# A helical minibinder against a SagB/ThcOx family dehydrogenase

The target is a SagB/ThcOx family dehydrogenase from Elizabethkingia argenteiflava, or possibly one domain of it.

Target sequence: MSYEKLSDFLQLFYSITGEETYEVSGIEIKRSIRNIASGGGVYPTEIFIVNQRIHGLPKGVYHYEVIQEKIALVHPMENTDFNQLQYLFMASQHSKSNIDYQGASFFILFTSVLNKHSFKYQDFGILLSLLEVGEFIHSAYLSCSTLDLGGCVFGGILNDEINKFLDLRNPLHYPVVAMAVGNKA

Starting binder: MSKRIRELMNEGIEVVMEYIQYQMSPLETAEDWQQNLNLVQRIISVLEQLIEEMKNSDEDYDDIIAELERYLEVFEEAEEWDEEMKRKH

The site centres on a largely hydrophobic target helix running from about F124 to S145, flanked by the A37–G40 loop and a strand carrying V153 and F154. The 89-residue binder has three helices. Helices 1 and 3 make most of the contacts, with a smaller share from helix 2.

All structures and binding effects here are computed, and none is measured. Each mutant is built on the best design so far, the incumbent, and compared with it. Mutated positions always belong to the binder.

## Helix 1 and its neighbours

R6→K alters a helix 1 arginine that forms a salt bridge with target D123. The mutation is predicted to leave binding essentially unchanged, so the starting design remains the incumbent. Lysine keeps the charge but finds no lasting partner, which suggests that this bridge contributes little.

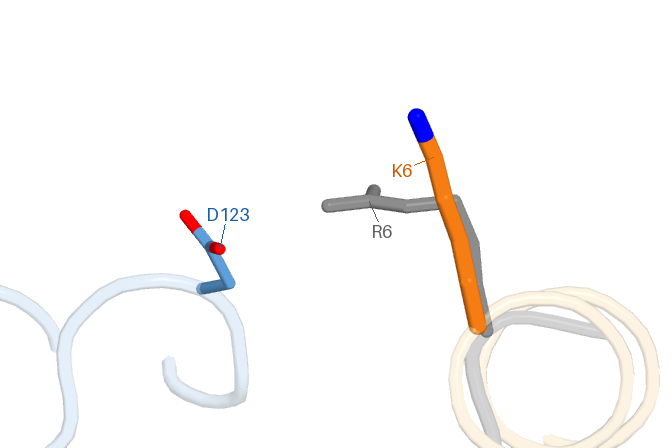
R6→K beside target D123, with the old side chain in gray, the new one in orange and target residues in blue. Throughout, dashed lines are the polar contacts of just the one model drawn; the text goes by what most predictions agree on, which may be fewer bonds.

I13→L + M54→L changes a helix 1 residue resting on target I126 and L127 and a helix 2 residue touching target F124. Our model estimates no real change in binding, and the pair is dropped. Both leucines keep their predecessors' partners, while binder I20 gains target V176 and binder I5 loses target F124. These greasy surfaces seem to accept similarly sized substitutes.

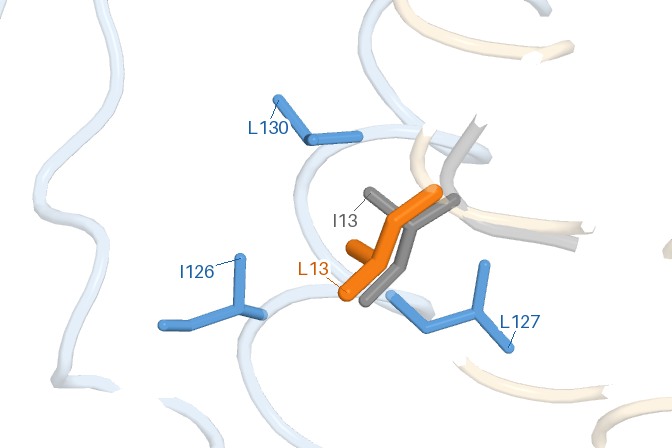
I13→L with target I126, L127 and L130.

G12→V adds a side chain to helix 1 where glycine only grazes target L127. With this mutation, the modelled interaction is severely undermined. Valine does sit against L127, but binder I5 loses target F124, and binder R6 and M9 lose target D123. The added bulk probably wedges the start of the helix away from the target.

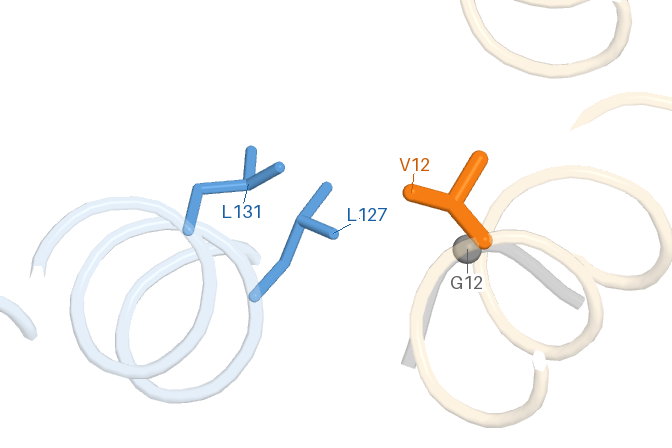
G12→V with target L127 and L131.

S25→G trims a serine in the loop after helix 1 that has no stable contact with the target. The short version: likely better binding, and this mutant becomes the incumbent. G25 makes a backbone-to-backbone hydrogen bond with target V153. Glycine's wider range of backbone angles may let the loop approach the strand.

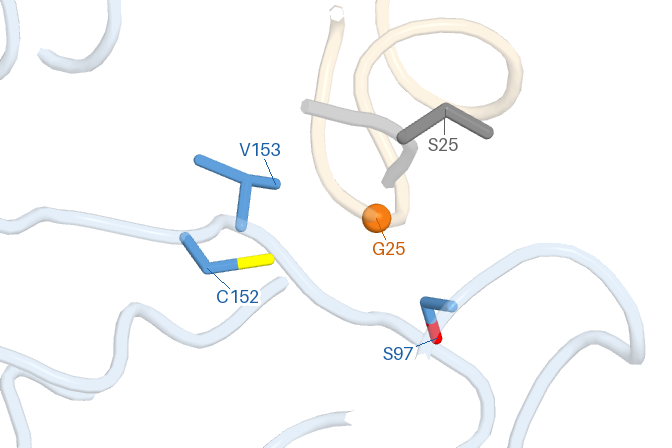
S25→G with target S97, C152 and V153.

## The middle of the interface

Y71→F removes the hydroxyl from a helix 3 tyrosine that hydrogen-bonds to the backbone of target G39 and lies against target L128, L131, E132 and E135. Set against the incumbent, its predicted binding is about the same, and it is not kept. Phenylalanine holds L128, L131 and E132, and binder Y19 picks up target G134. The hydroxyl's bond appears dispensable.

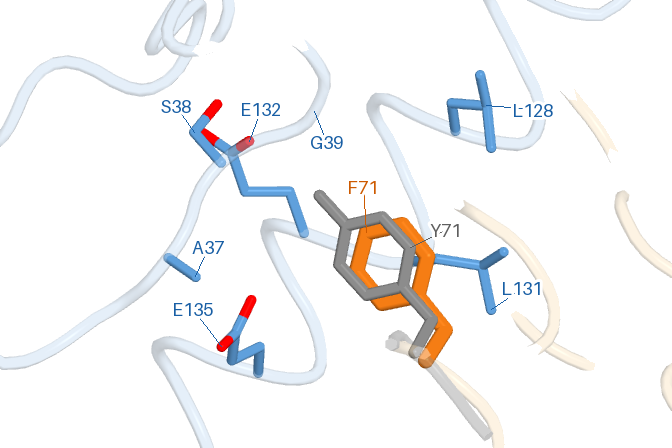
Y71→F with target A37–G39, L128, L131, E132 and E135.

E77→P replaces a helix 3 glutamate that just brushes target H138. The mutation weakens predicted binding. Proline makes no persistent contact, and nearby binder F75 loses target G134. Lacking an amide hydrogen, proline probably distorts the helix, which could matter more than losing the glutamate's faint contact.

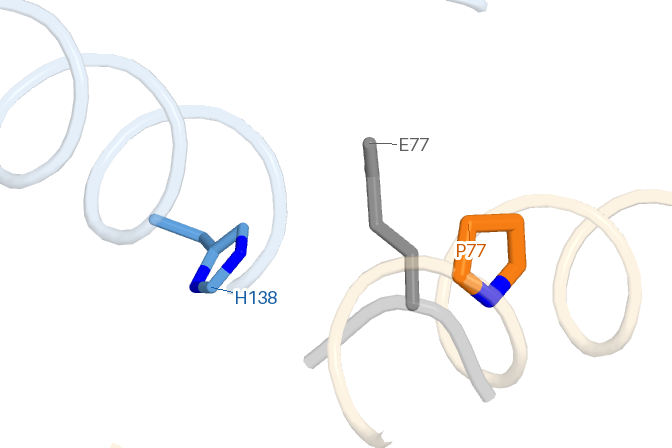
E77→P beside target H138.

L47→A + D63→T shortens a helix 2 leucine touching target L131 and replaces a helix 3 aspartate with no regular target partner. Our model estimates that binding barely moves, so the incumbent stays. A47 no longer reaches L131, and T63 skims target Y121, which binder I64 lets go. Binder L68 gains target L128, and binder Y71 hydrogen-bonds to target E132, so local repacking may offset the losses.

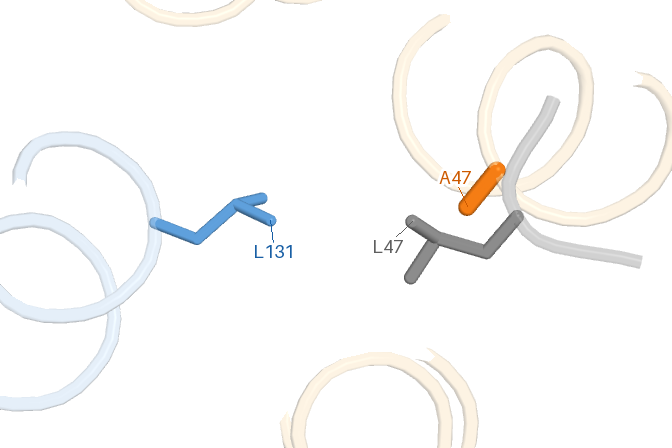
L47→A beside target L131.

G12→Y puts an aromatic ring at the glycine lying close to target L127. Here the computed interaction is badly undermined. The model cannot place this binder on the target with confidence, leaving no contacts to read. Together with the valine result, this suggests that helix 1 sits too close to the target for a bulky residue at position 12.

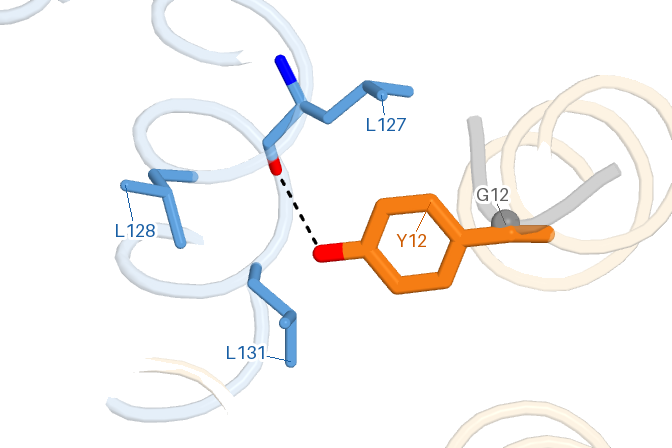
G12→Y with target L127, L128 and L131.

Q23→N + Y71→A shortens the loop glutamine resting on target V153 and removes the tyrosine ring spanning target G39, L128, L131, E132 and E135. In short, binding is likely better, and both mutations enter the incumbent. N23 only lightly meets target Y141 and V153, and A71 does the same with target L131 and E135. Meanwhile, binder Y19 gains target G134 and binder F75 gains target E135. Smaller side chains may let the helices settle more closely, but neither mutation is tested alone, so the credit cannot be divided.

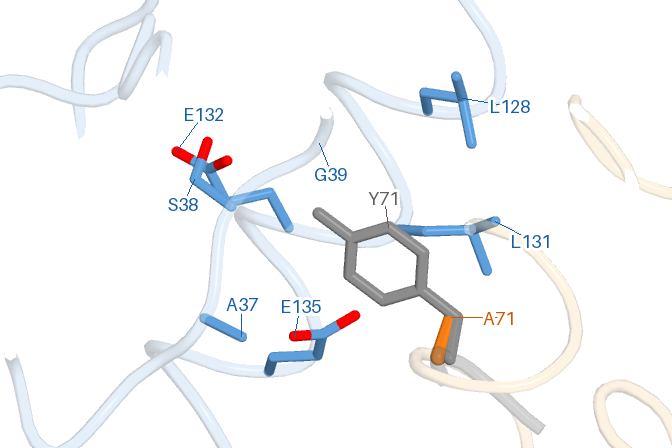
Y71→A with target A37–G39, L128, L131, E132 and E135.

F75→M exchanges the helix 3 ring that covers target L131, G134 and E135 for a flexible chain. Compared with the incumbent, its predicted binding is far inferior. Methionine keeps no consistent contact with the target. Target G134 has no side chain and leaves a shallow hollow, which a rigid, flat ring probably fills much better.

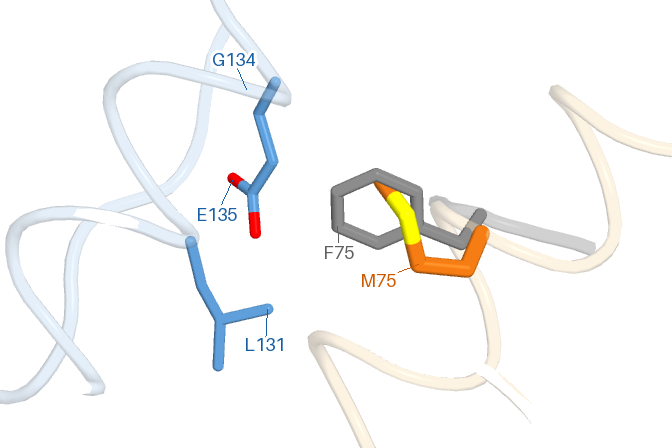
F75→M with target L131, G134 and E135.

## Along helix 3

W81→F shrinks an aromatic near the end of helix 3 that leans on target H138 and L142. The mutation strengthens predicted binding and is carried forward in the incumbent. Phenylalanine keeps those partners and adds target Y141 and S145. The smaller ring seems to nest between these turns of the target helix more easily than the indole.

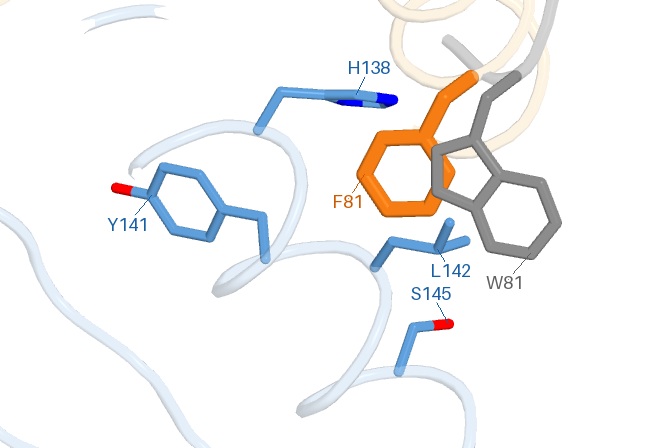
W81→F with target H138, Y141, L142 and S145.

I64→N makes a polar residue of the isoleucine lying against target Y121 and F124. Our model estimates little change in binding, and the incumbent stands. N64 keeps only F124, a ring that binder M1, I5 and Y61 lose and binder L68 gains. The contacts do not readily explain this tolerance, though this end of the site may accept several arrangements.

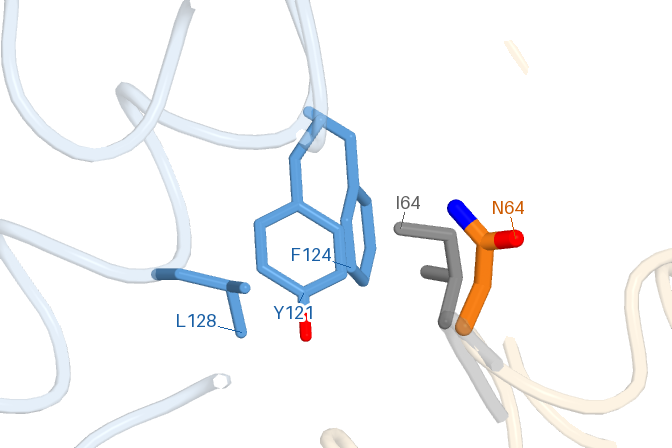
I64→N with target Y121, F124 and L128.

K3→E + A71→S reverses a helix 1 charge that has no settled target contact and adds a hydroxyl to the alanine grazing target L131 and E135. With these mutations, the predicted interaction is undermined. E3 stays unengaged, while S71 hydrogen-bonds to target E135. Binder I13 gains target L130 and binder N23 gains target I137 and Y141, but binder Y19, I20 and L27 lose target I137, V177 and Y141, respectively. The new contacts apparently do not repay the lost packing, and either mutation could be responsible.

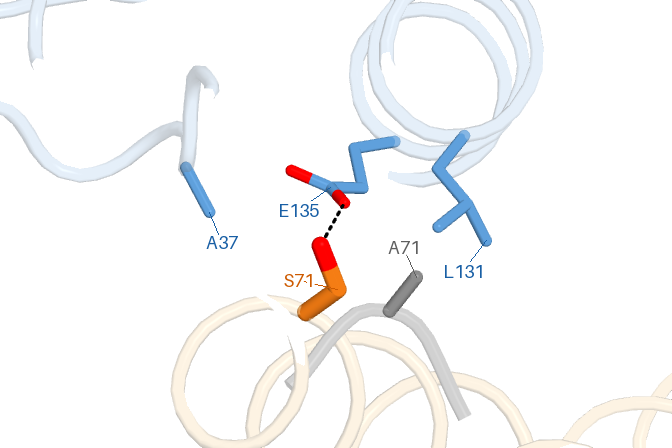
A71→S with target A37, L131 and E135.

V74→A + E77→Y reduces a valine touching target E135 and enlarges the glutamate at the fringe of target H138. The short version: likely worse binding. A74 still meets E135, Y77 finds no stable partner, and binder Y19 loses target I137. A smaller residue at 74 may pack less well, or the glutamate may help near the histidine, but the pair cannot separate these ideas.

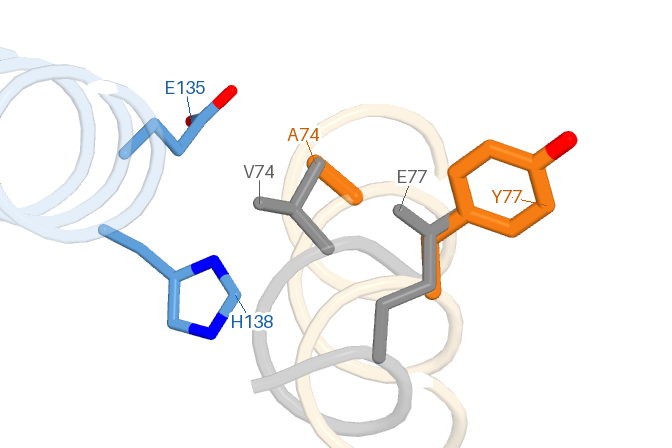
V74→A + E77→Y with target E135 and H138.

R70→Y replaces an arginine that lies along target A37. Against the incumbent, its modelled binding is practically indistinguishable, so arginine stays. Tyrosine keeps A37, hydrogen-bonds to its backbone and reaches target E135, while binder F75 loses E135. The gain and the loss may simply cancel.

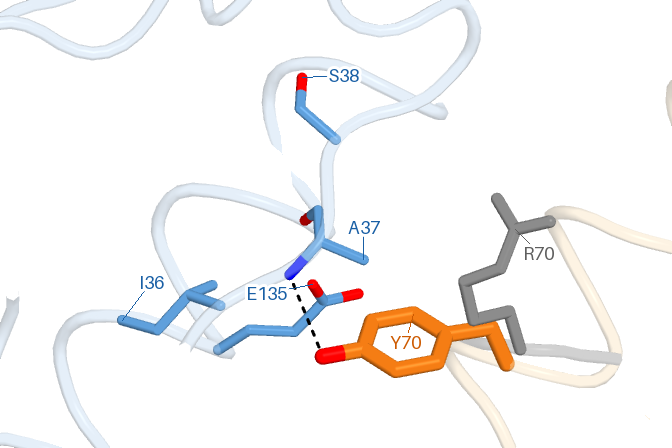
R70→Y with target I36, A37, S38 and E135.

I13→L + E67→L changes the isoleucine on target I126 and L127, along with a glutamate that touches target G39, Y121 and L128 and hydrogen-bonds to Y121 and the target G40 backbone. The pair weakens predicted binding. L13 keeps its partners, and L67 contacts target G39, Y43 and L128 but cannot make the glutamate's hydrogen bonds. Farther off, binder N23, G25 and E77 gain contacts while I20 and L27 lose some. Since I13→L was tolerated in another pair, E67→L is the likelier cause, though it is not isolated.

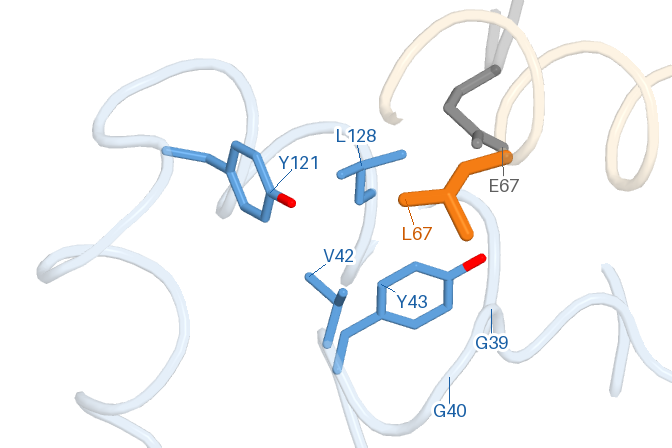
E67→L with target G39, G40, V42, Y43, Y121 and L128.

## What the target wants

The best design carries Q23→N + S25→G + Y71→A + W81→F. Its predicted binding is far better than that of the starting design, and its interface is modelled with confidence.

Final binder: MSKRIRELMNEGIEVVMEYIQYNMGPLETAEDWQQNLNLVQRIISVLEQLIEEMKNSDEDYDDIIAELERALEVFEEAEEFDEEMKRKH

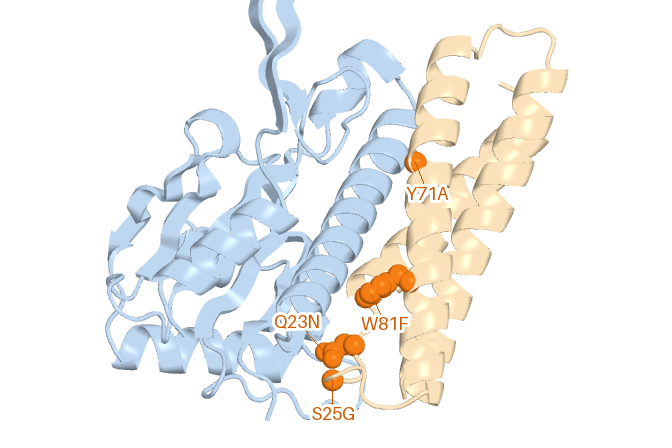
The final complex, with the target in pale blue, the binder in pale orange and side chains that differ from the start as orange spheres.

The predictions favor a hydrophobic face laid along the target helix. Binder M9, I13, V16, M17, Y19 and I20 cover the stretch from target D123 to I137, although most of these positions are not tested directly. On helix 3, phenylalanine is preferred to methionine at 75, over target G134, and to tryptophan at 81, among target H138, Y141, L142 and S145. Glutamate at 67 looks worth keeping for its hydrogen bonds to target G40 and Y121.

Elsewhere the predictions favor small residues: glycine at 12 and 25, and alanine at 71 together with asparagine at 23. In the final model, N23 hydrogen-bonds to target Q93 and touches target F154. The G25 backbone bond is absent there, so loop freedom may matter more than that bond. Binder positions 6, 64 and 70 tolerate the substitutions tried.

The models argue against bulk at position 12, proline at 77 and giving up the ring at 75. They also give no reason to trade existing packing for an extra hydrogen bond.